Substitutions in a minibinder designed against an Arthrobacter aminotransferase

The target is a putative branched-chain-amino-acid aminotransferase from an unclassified Arthrobacter.

Target sequence: MLDPGFAVPRGSRRQRETGIDVVLLDRGFDTEAGDRAPWLLLGAKTLSYAVNMAALRYAHKQGADDAIFTSTDGRVLEGPTSTVLLAHVETVDDGAGSARTVKRLITPQLDSGILPGTSQDALFAKAKAAGWELGYGPLVPEDLFDADAVWLISSIRLIAPVNHVDGREIGTPAMRKQLTAELNELFAGIE

Starting binder sequence: MKLKLIKGAQRYTKEEAKKHPLYRHLKYARPGIPFIFQTKDKPNYVYAVYLKDGNIYLLTFEIQ

Modelled complex:
Amino acid sequence: MLDPGFAVPRGSRRQRETGIDVVLLDRGFDTEAGDRAPWLLLGAKTLSYAVNMAALRYAHKQGADDAIFTSTDGRVLEGPTSTVLLAHVETVDDGAGSARTVKRLITPQLDSGILPGTSQDALFAKAKAAGWELGYGPLVPEDLFDADAVWLISSIRLIAPVNHVDGREIGTPAMRKQLTAELNELFAGIE
Amino acid sequence: MKLKLIKGAQRYTKEEAKKHPLYRHLKYARPGIPFIFQTKDKPNYVYAVYLKDGNIYLLTFEIQ
């Protein structure tokens, strides 16, 4: 009689309410490769889809739930089916001897209009209205490891908190839970 | 969104940047494409910061 159960890989159990583990994967191009070699069709949807699905299968085979692509020259790009967000919570002086908490929401997307019709643009508008500071630009993997929280955002999952990147924990569980709840509330306010 | 440049590139050494009130953002300055940020204290301002020759350059724009 075969054992009717076997241990499910740890990553698949953690995807939804408990957060996800991700691996960093080199996409195989530097950030300027499309300009130097347009014949590679780096933006072609059909080719990107196949690479994205293969990357997800590879991440799952490694025991992770998802991946974050990096460029060969060391920039954080995006996940196969998601965008990357990170957050910091810092205490700053207001110049009058008081301290206040500043929350910052940051994405590696270099053009906020690149994902038209996504929840991300609306999320950033809601975050700004709620007093968050915003950042956009070239990030490196060290920025993920230094963050208080990292998320993958997609239409399928909405907000997936990241527990580990390449096995390294991101922030603390308490802060991750708190910031995720705050982001979910901002998303709930989007029409 | 239309932006008006209101302060040209202000140059900081890395040590001066660490003392800047906006260092939490300036530390993302990297060569090439600038890091764009907005702060709570100046909601009508947009900043761009980049690294050049070991120095951090900050541009300030106002939303029109």

Every structure here is a prediction, and every statement about binding is inferred from those structures, not measured.

The first variant carries the binder substitutions M1->R, K27->R and K40->T, and its predicted affinity is higher than that of the starting design. Position 1 makes no lasting contact with the target before or after, and position 27, in the second helix, remains a positive charge near target R104. In a loop, T40 still rests against target G131, giving up a backbone hydrogen bond to E133 but no longer placing a positive charge beside R100. Relief of that repulsion may explain the gain. This variant becomes the baseline.

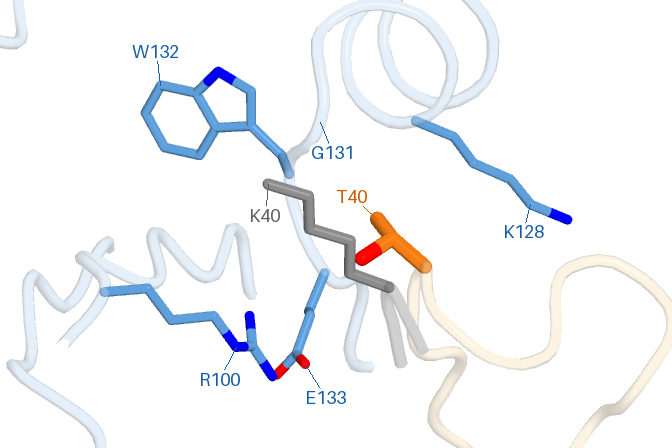
K40->T beside target R100, G131 and E133, with the old side chain in gray, the new one in orange and target residues in blue. Here and below, any dashes link polar atoms that lie close in one sampled model; the discussion ignores those that don't recur across predictions.

With F35->Y, T39->D and I63->V, the binder is predicted to bind much more weakly, so the baseline stands. In the third strand, Y35 covers the same target residues as phenylalanine, I106 and G135 to G137, but brings a hydroxyl to a largely nonpolar patch. D39 sets a negative charge against target E133, and V63 loses only a marginal contact with target K128. Either the hydroxyl or the charge could be responsible.

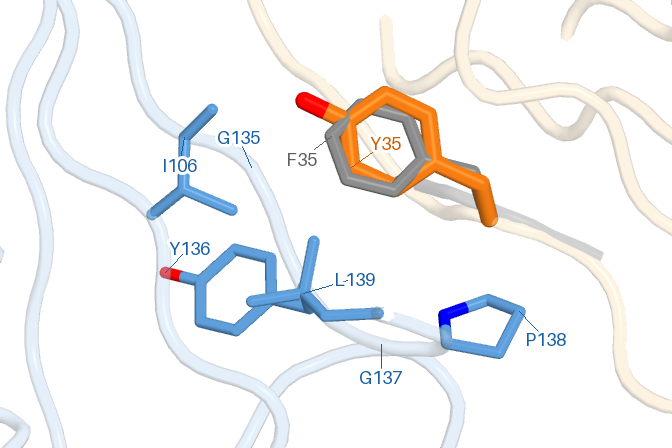
F35->Y with target I106 and the stretch from G135 to L139.

Predicted affinity is also far lower for H25->K, Y28->F and V46->Y. In the second helix, K25 trades a hydrogen bond to target E133 for a salt bridge, but puts its charge near target R104. F28 loses the hydrogen bond to target H88 and the contacts with L139 and D143. Y46 newly reaches target L115 and P116, evidently without compensating, while binder R24 loses its backbone hydrogen bond to target R104.

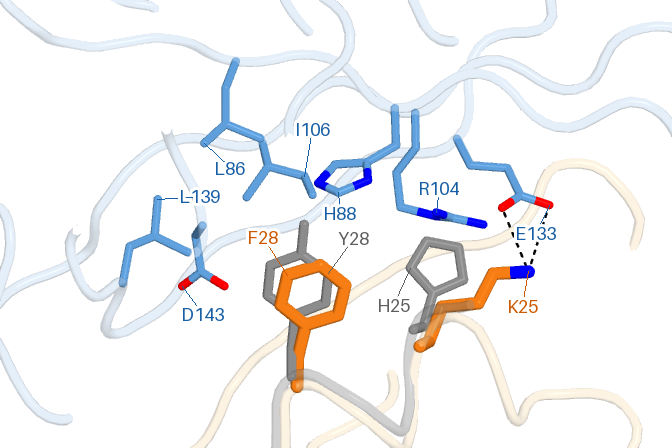
Y28->F and H25->K among target H88, R104, I106, E133, L139 and D143.

The combination of H25->R, R27->G and R30->H is predicted to bind far more weakly, and no reliable complex emerges. In the baseline, binder R30 extends from a loop to form a salt bridge with target D143, which a shorter, mostly neutral histidine is unlikely to preserve. Glycine may also loosen the helix, and R25 would add positive charge near target R104.

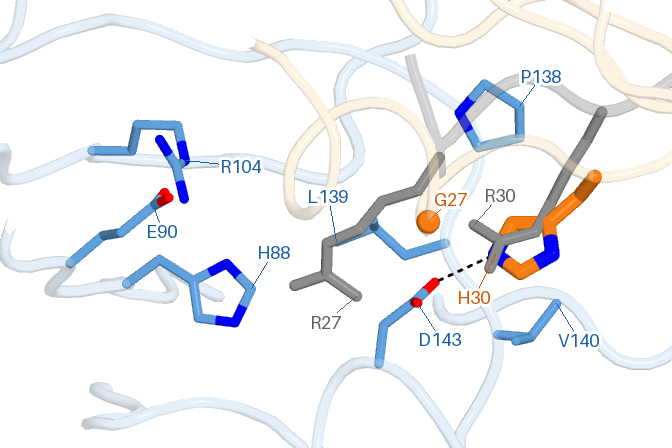
R30->H and R27->G near target E90, R104, P138, V140 and D143.

L3->I, R27->E and P34->Y give a much lower predicted affinity, again with an uncertain binding position. Binder L3 has no persistent target contact, and P34 only grazes target Y136 to P138, so the baseline contacts explain little. An acid at position 27 might seem suited to target R104, but target E90 is also nearby. Losing the proline could separately alter the loop leading into the third strand.

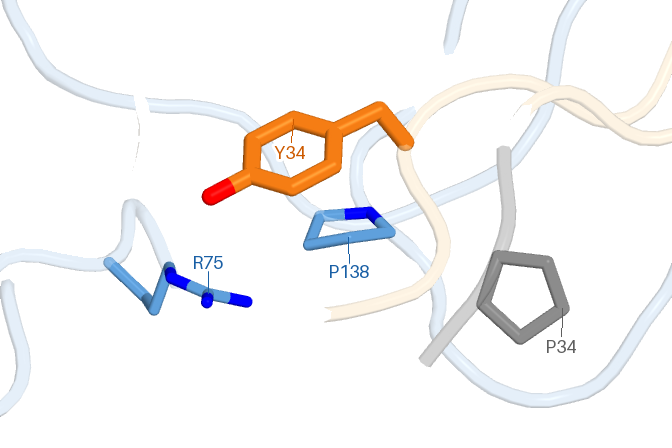
P34->Y near target R75 and P138, with the variant superimposed on the baseline pose.

A variant with R24->K, R27->L and R30->H is predicted to bind much more weakly and cannot be placed on the target with confidence. In the baseline, binder R24 lies along target V92 and R104, makes a backbone hydrogen bond to R104 and forms a salt bridge with E133. Lysine keeps the charge but lacks the broad guanidinium group. Because the other two arginines go as well, its share of the loss is unknown.

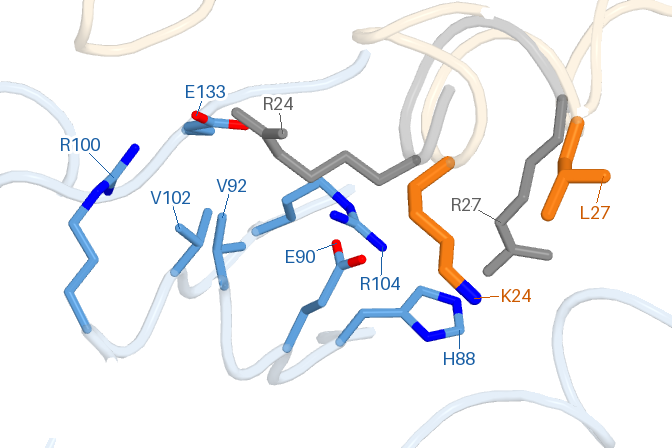
R24->K and R27->L near target E90, V92, R104 and E133.

For R27->D, P31->I and P43->R, predicted affinity is far lower, and the pose is again unresolved. Both loop prolines take part in backbone hydrogen bonds in the baseline, P31 with target R75 and P43 with target K128, and their rigidity may help position them. Every variant so far that removes binder R27 has lost a dependable pose, though always alongside other substitutions.

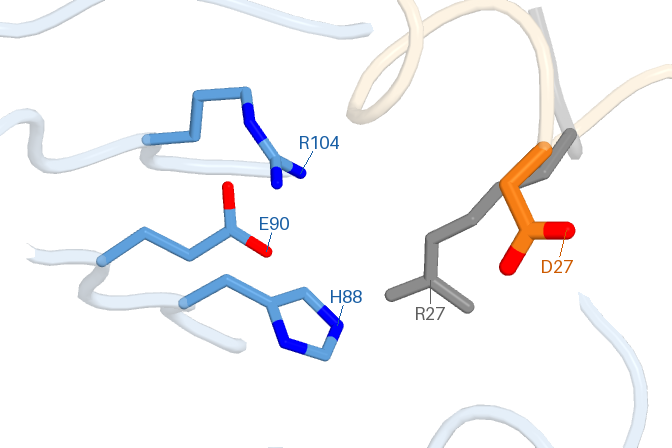
R27->D beside target H88, E90 and R104.

L26->F, I33->F and T40->A yield a binder predicted to bind more weakly. Position 26 stays out of steady contact with the target. In the loop before the third strand, F33 retains target P138 but loses L110, while A40 only brushes target G131 and E133. Slightly poorer packing in both loops is a plausible cause.

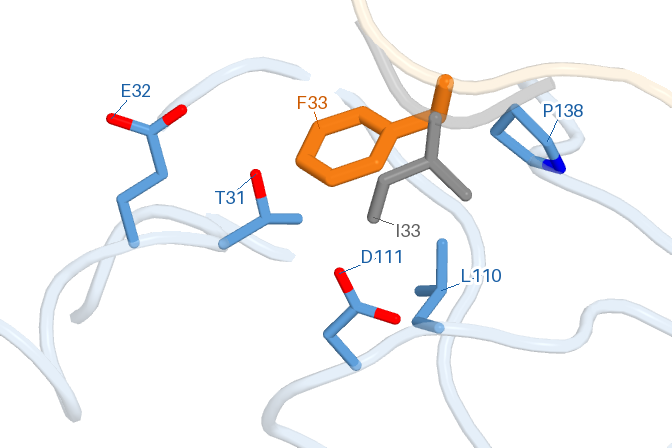
I33->F near target L110, D111 and P138.

Predicted affinity is much lower after R1->K, F35->S and P43->L. K1 merely skims target L115, and L43 keeps the backbone hydrogen bond to target K128. The conspicuous change is at position 35, where serine is too small to cover target I106 and G135 to G137, and makes only faint contact with Y136 and P138. Binder R30, I33 and Q38 also lose contacts, suggesting that the aromatic ring supports the surrounding interface.

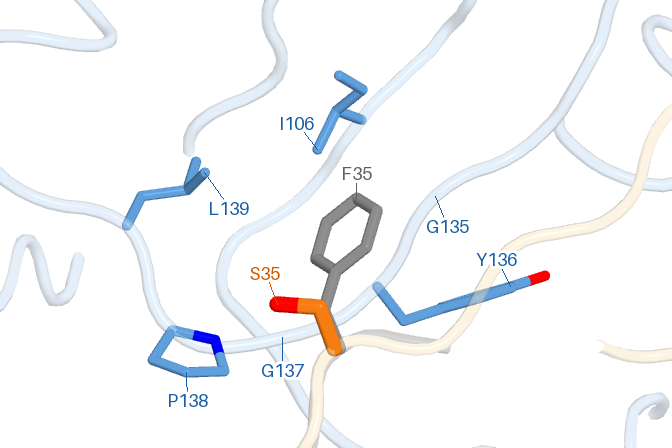
F35->S over target I106 and G135 to L139.

The variant carrying R24->L, Q38->L and P43->R is predicted to bind far more weakly. L24 sits against target V102 and R104 and keeps the backbone hydrogen bond, but cannot form the salt bridge with E133. L38 preserves the third strand's backbone pairing with target L134 and leans on K128 and Y136. R43 loses the hydrogen bond to target K128. The new nonpolar contacts apparently do not replace these polar ones.

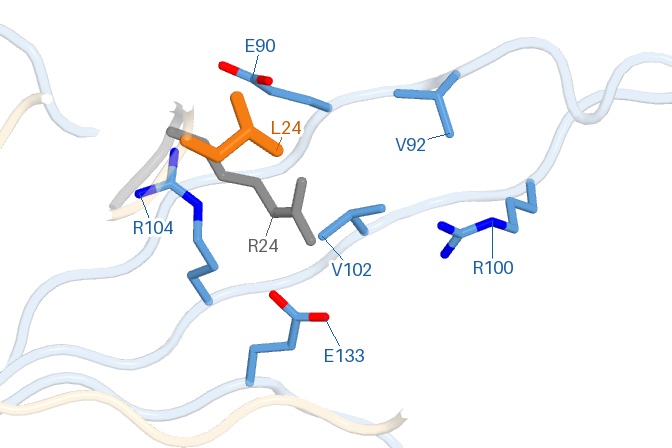
R24->L among target V92, V102, R104 and E133.

Introducing R24->Y, P34->K and F35->W leaves predicted affinity far lower. Y24 spreads over target E90, V92, V102 and R104, but offers E133 a hydrogen bond in place of a salt bridge. K34 stays peripheral. W35 extends to target P138 and L139, while binder Y28 loses I106 and L139 and binder R30 loses its hydrogen bond to the P138 backbone. The larger rings may gain surface by displacing their neighbors.

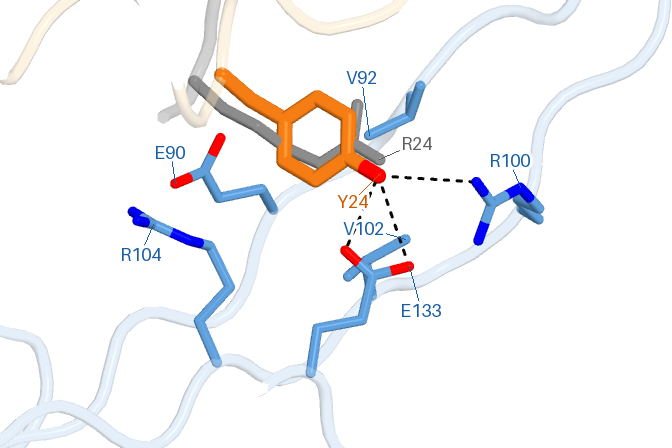
R24->Y among target E90, V92, V102, R104 and E133.

With I33->H, Q38->E and P43->L, the binder is predicted to bind more tightly. H33 keeps the contacts with target L110 and P138, and L43 keeps the backbone hydrogen bond to target K128. E38 maintains the strand pairing with target L134 and adds a salt bridge to K128 and a hydrogen bond to Y136. A carboxylate suits these two partners and is the likeliest source of the gain, although it is not tested alone. All three substitutions enter the baseline.

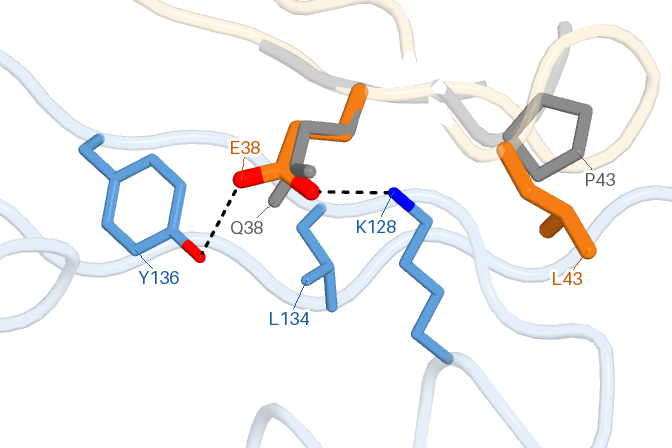
Q38->E and P43->L beside target K128, L134 and Y136.

Against this new baseline, R1->M, F35->I and L43->S give a far lower predicted affinity and no trustworthy model of the complex. Isoleucine is hydrophobic, but its branched shape may fit poorly where binder F35 lies across target G135 and G137. Together with the earlier variants at this position, the result suggests that the patch favors a flat, nonpolar ring of modest size.

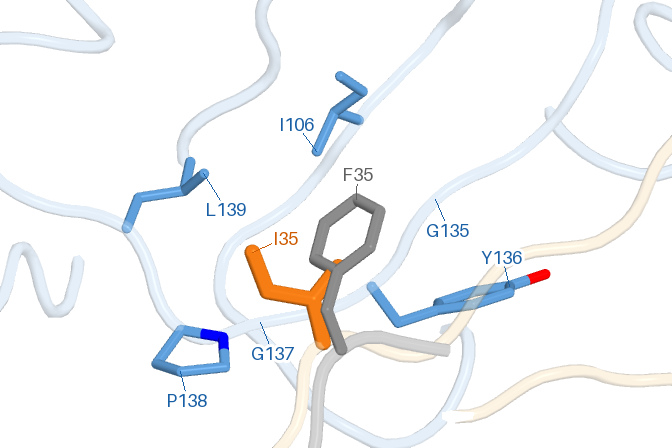
F35->I over target I106 and G135 to L139.

R24->Y, P34->M and E38->P produce a variant predicted to bind much more weakly, whose placement is unreliable. It removes the side chains that form salt bridges with target E133 and K128. Proline also lacks an amide hydrogen, so at binder position 38 it probably disrupts both the strand and its pairing with target L134.

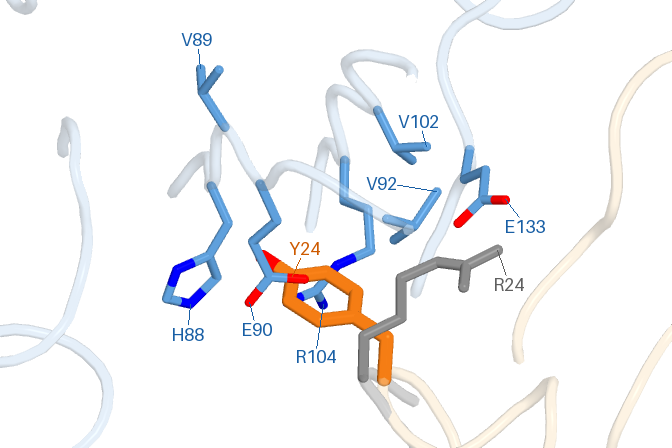
R24->Y near target E90, V92, R104 and E133, with the variant superimposed on the baseline pose.

Predicted affinity is lower with R1->M, H25->L and E38->Q. Neither residue at position 1 holds a contact with the target. L25 loses the hydrogen bond to target E133 and scarcely meets R104. Q38 keeps the strand pairing, but its link to target K128 becomes a neutral hydrogen bond and that to Y136 disappears. The result is consistent with a preference for polar side chains at both sites, and for a charge at 38.

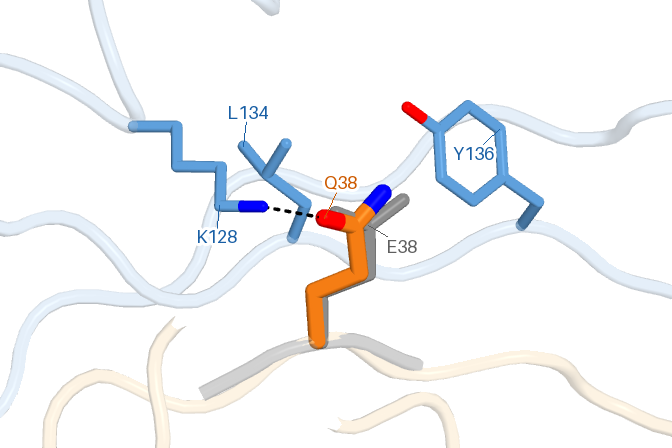
E38->Q beside target K128, L134 and Y136.

The variant with Y28->N, I36->M and L43->P is predicted to bind more tightly than the baseline. N28 gives up the tyrosine's contacts with target H88, I106 and L139 and forms a hydrogen bond to R104. M36 keeps the backbone pairing and packing with target Y136, and the restored P43 keeps the hydrogen bond to K128. Binder H25 gains a hydrogen bond to target R104, and binder R1 one to Y136, although binder R30 loses its bond to the P138 backbone. The new polar contacts may outweigh these losses, and the substitutions are retained.

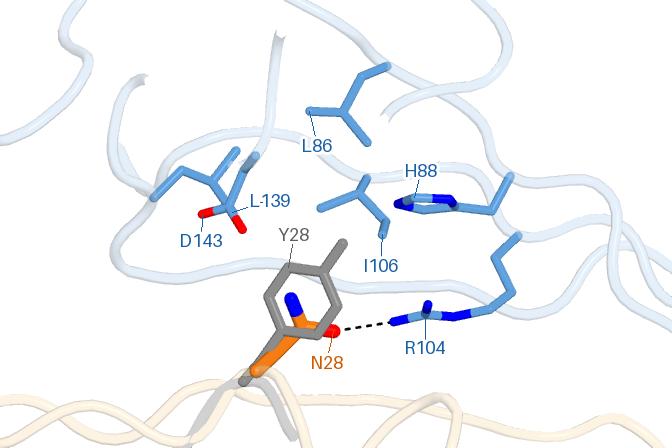
Y28->N among target H88, R104, I106, L139 and D143.

This variant is the best design overall, with a confidently modelled interface and a predicted affinity far higher than at the start. It differs from the starting binder by M1->R, K27->R, Y28->N, I33->H, I36->M, Q38->E and K40->T.

Final binder sequence: RKLKLIKGAQRYTKEEAKKHPLYRHLRNARPGHPFMFETTDKPNYVYAVYLKDGNIYLLTFEIQ

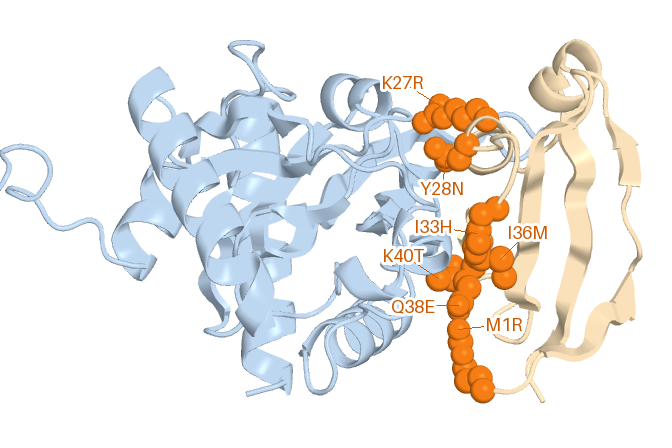
The final complex, with the target in pale blue, the binder in pale orange and side chains that differ from the start as orange spheres.

The predictions favor a binder whose third strand pairs with target L134 and Y136 through positions 38 and 36. Along it, they favor phenylalanine at 35, over target I106 and G135 to G137, and glutamate at 38, facing target K128 and Y136. In the second helix and adjoining loop, they favor arginines at 24, 27 and 30, which in the final model pair with target E133, E90 and D143. Histidine at 25 and asparagine at 28 supply hydrogen bonds around target R104, and the tyrosine originally at 28 is dispensable.

Since substitutions always come in groups, these preferences remain inferences. The predictions argue against replacing those arginines, changing the size, shape or polarity of binder F35, or putting proline in the pairing strand. They also suggest avoiding an acid at binder position 39, next to target E133, and a lysine at 40, next to target R100. Added bulk alone is not favored, whereas side chains that meet the target's charges with a complementary group are common to the better predicted designs.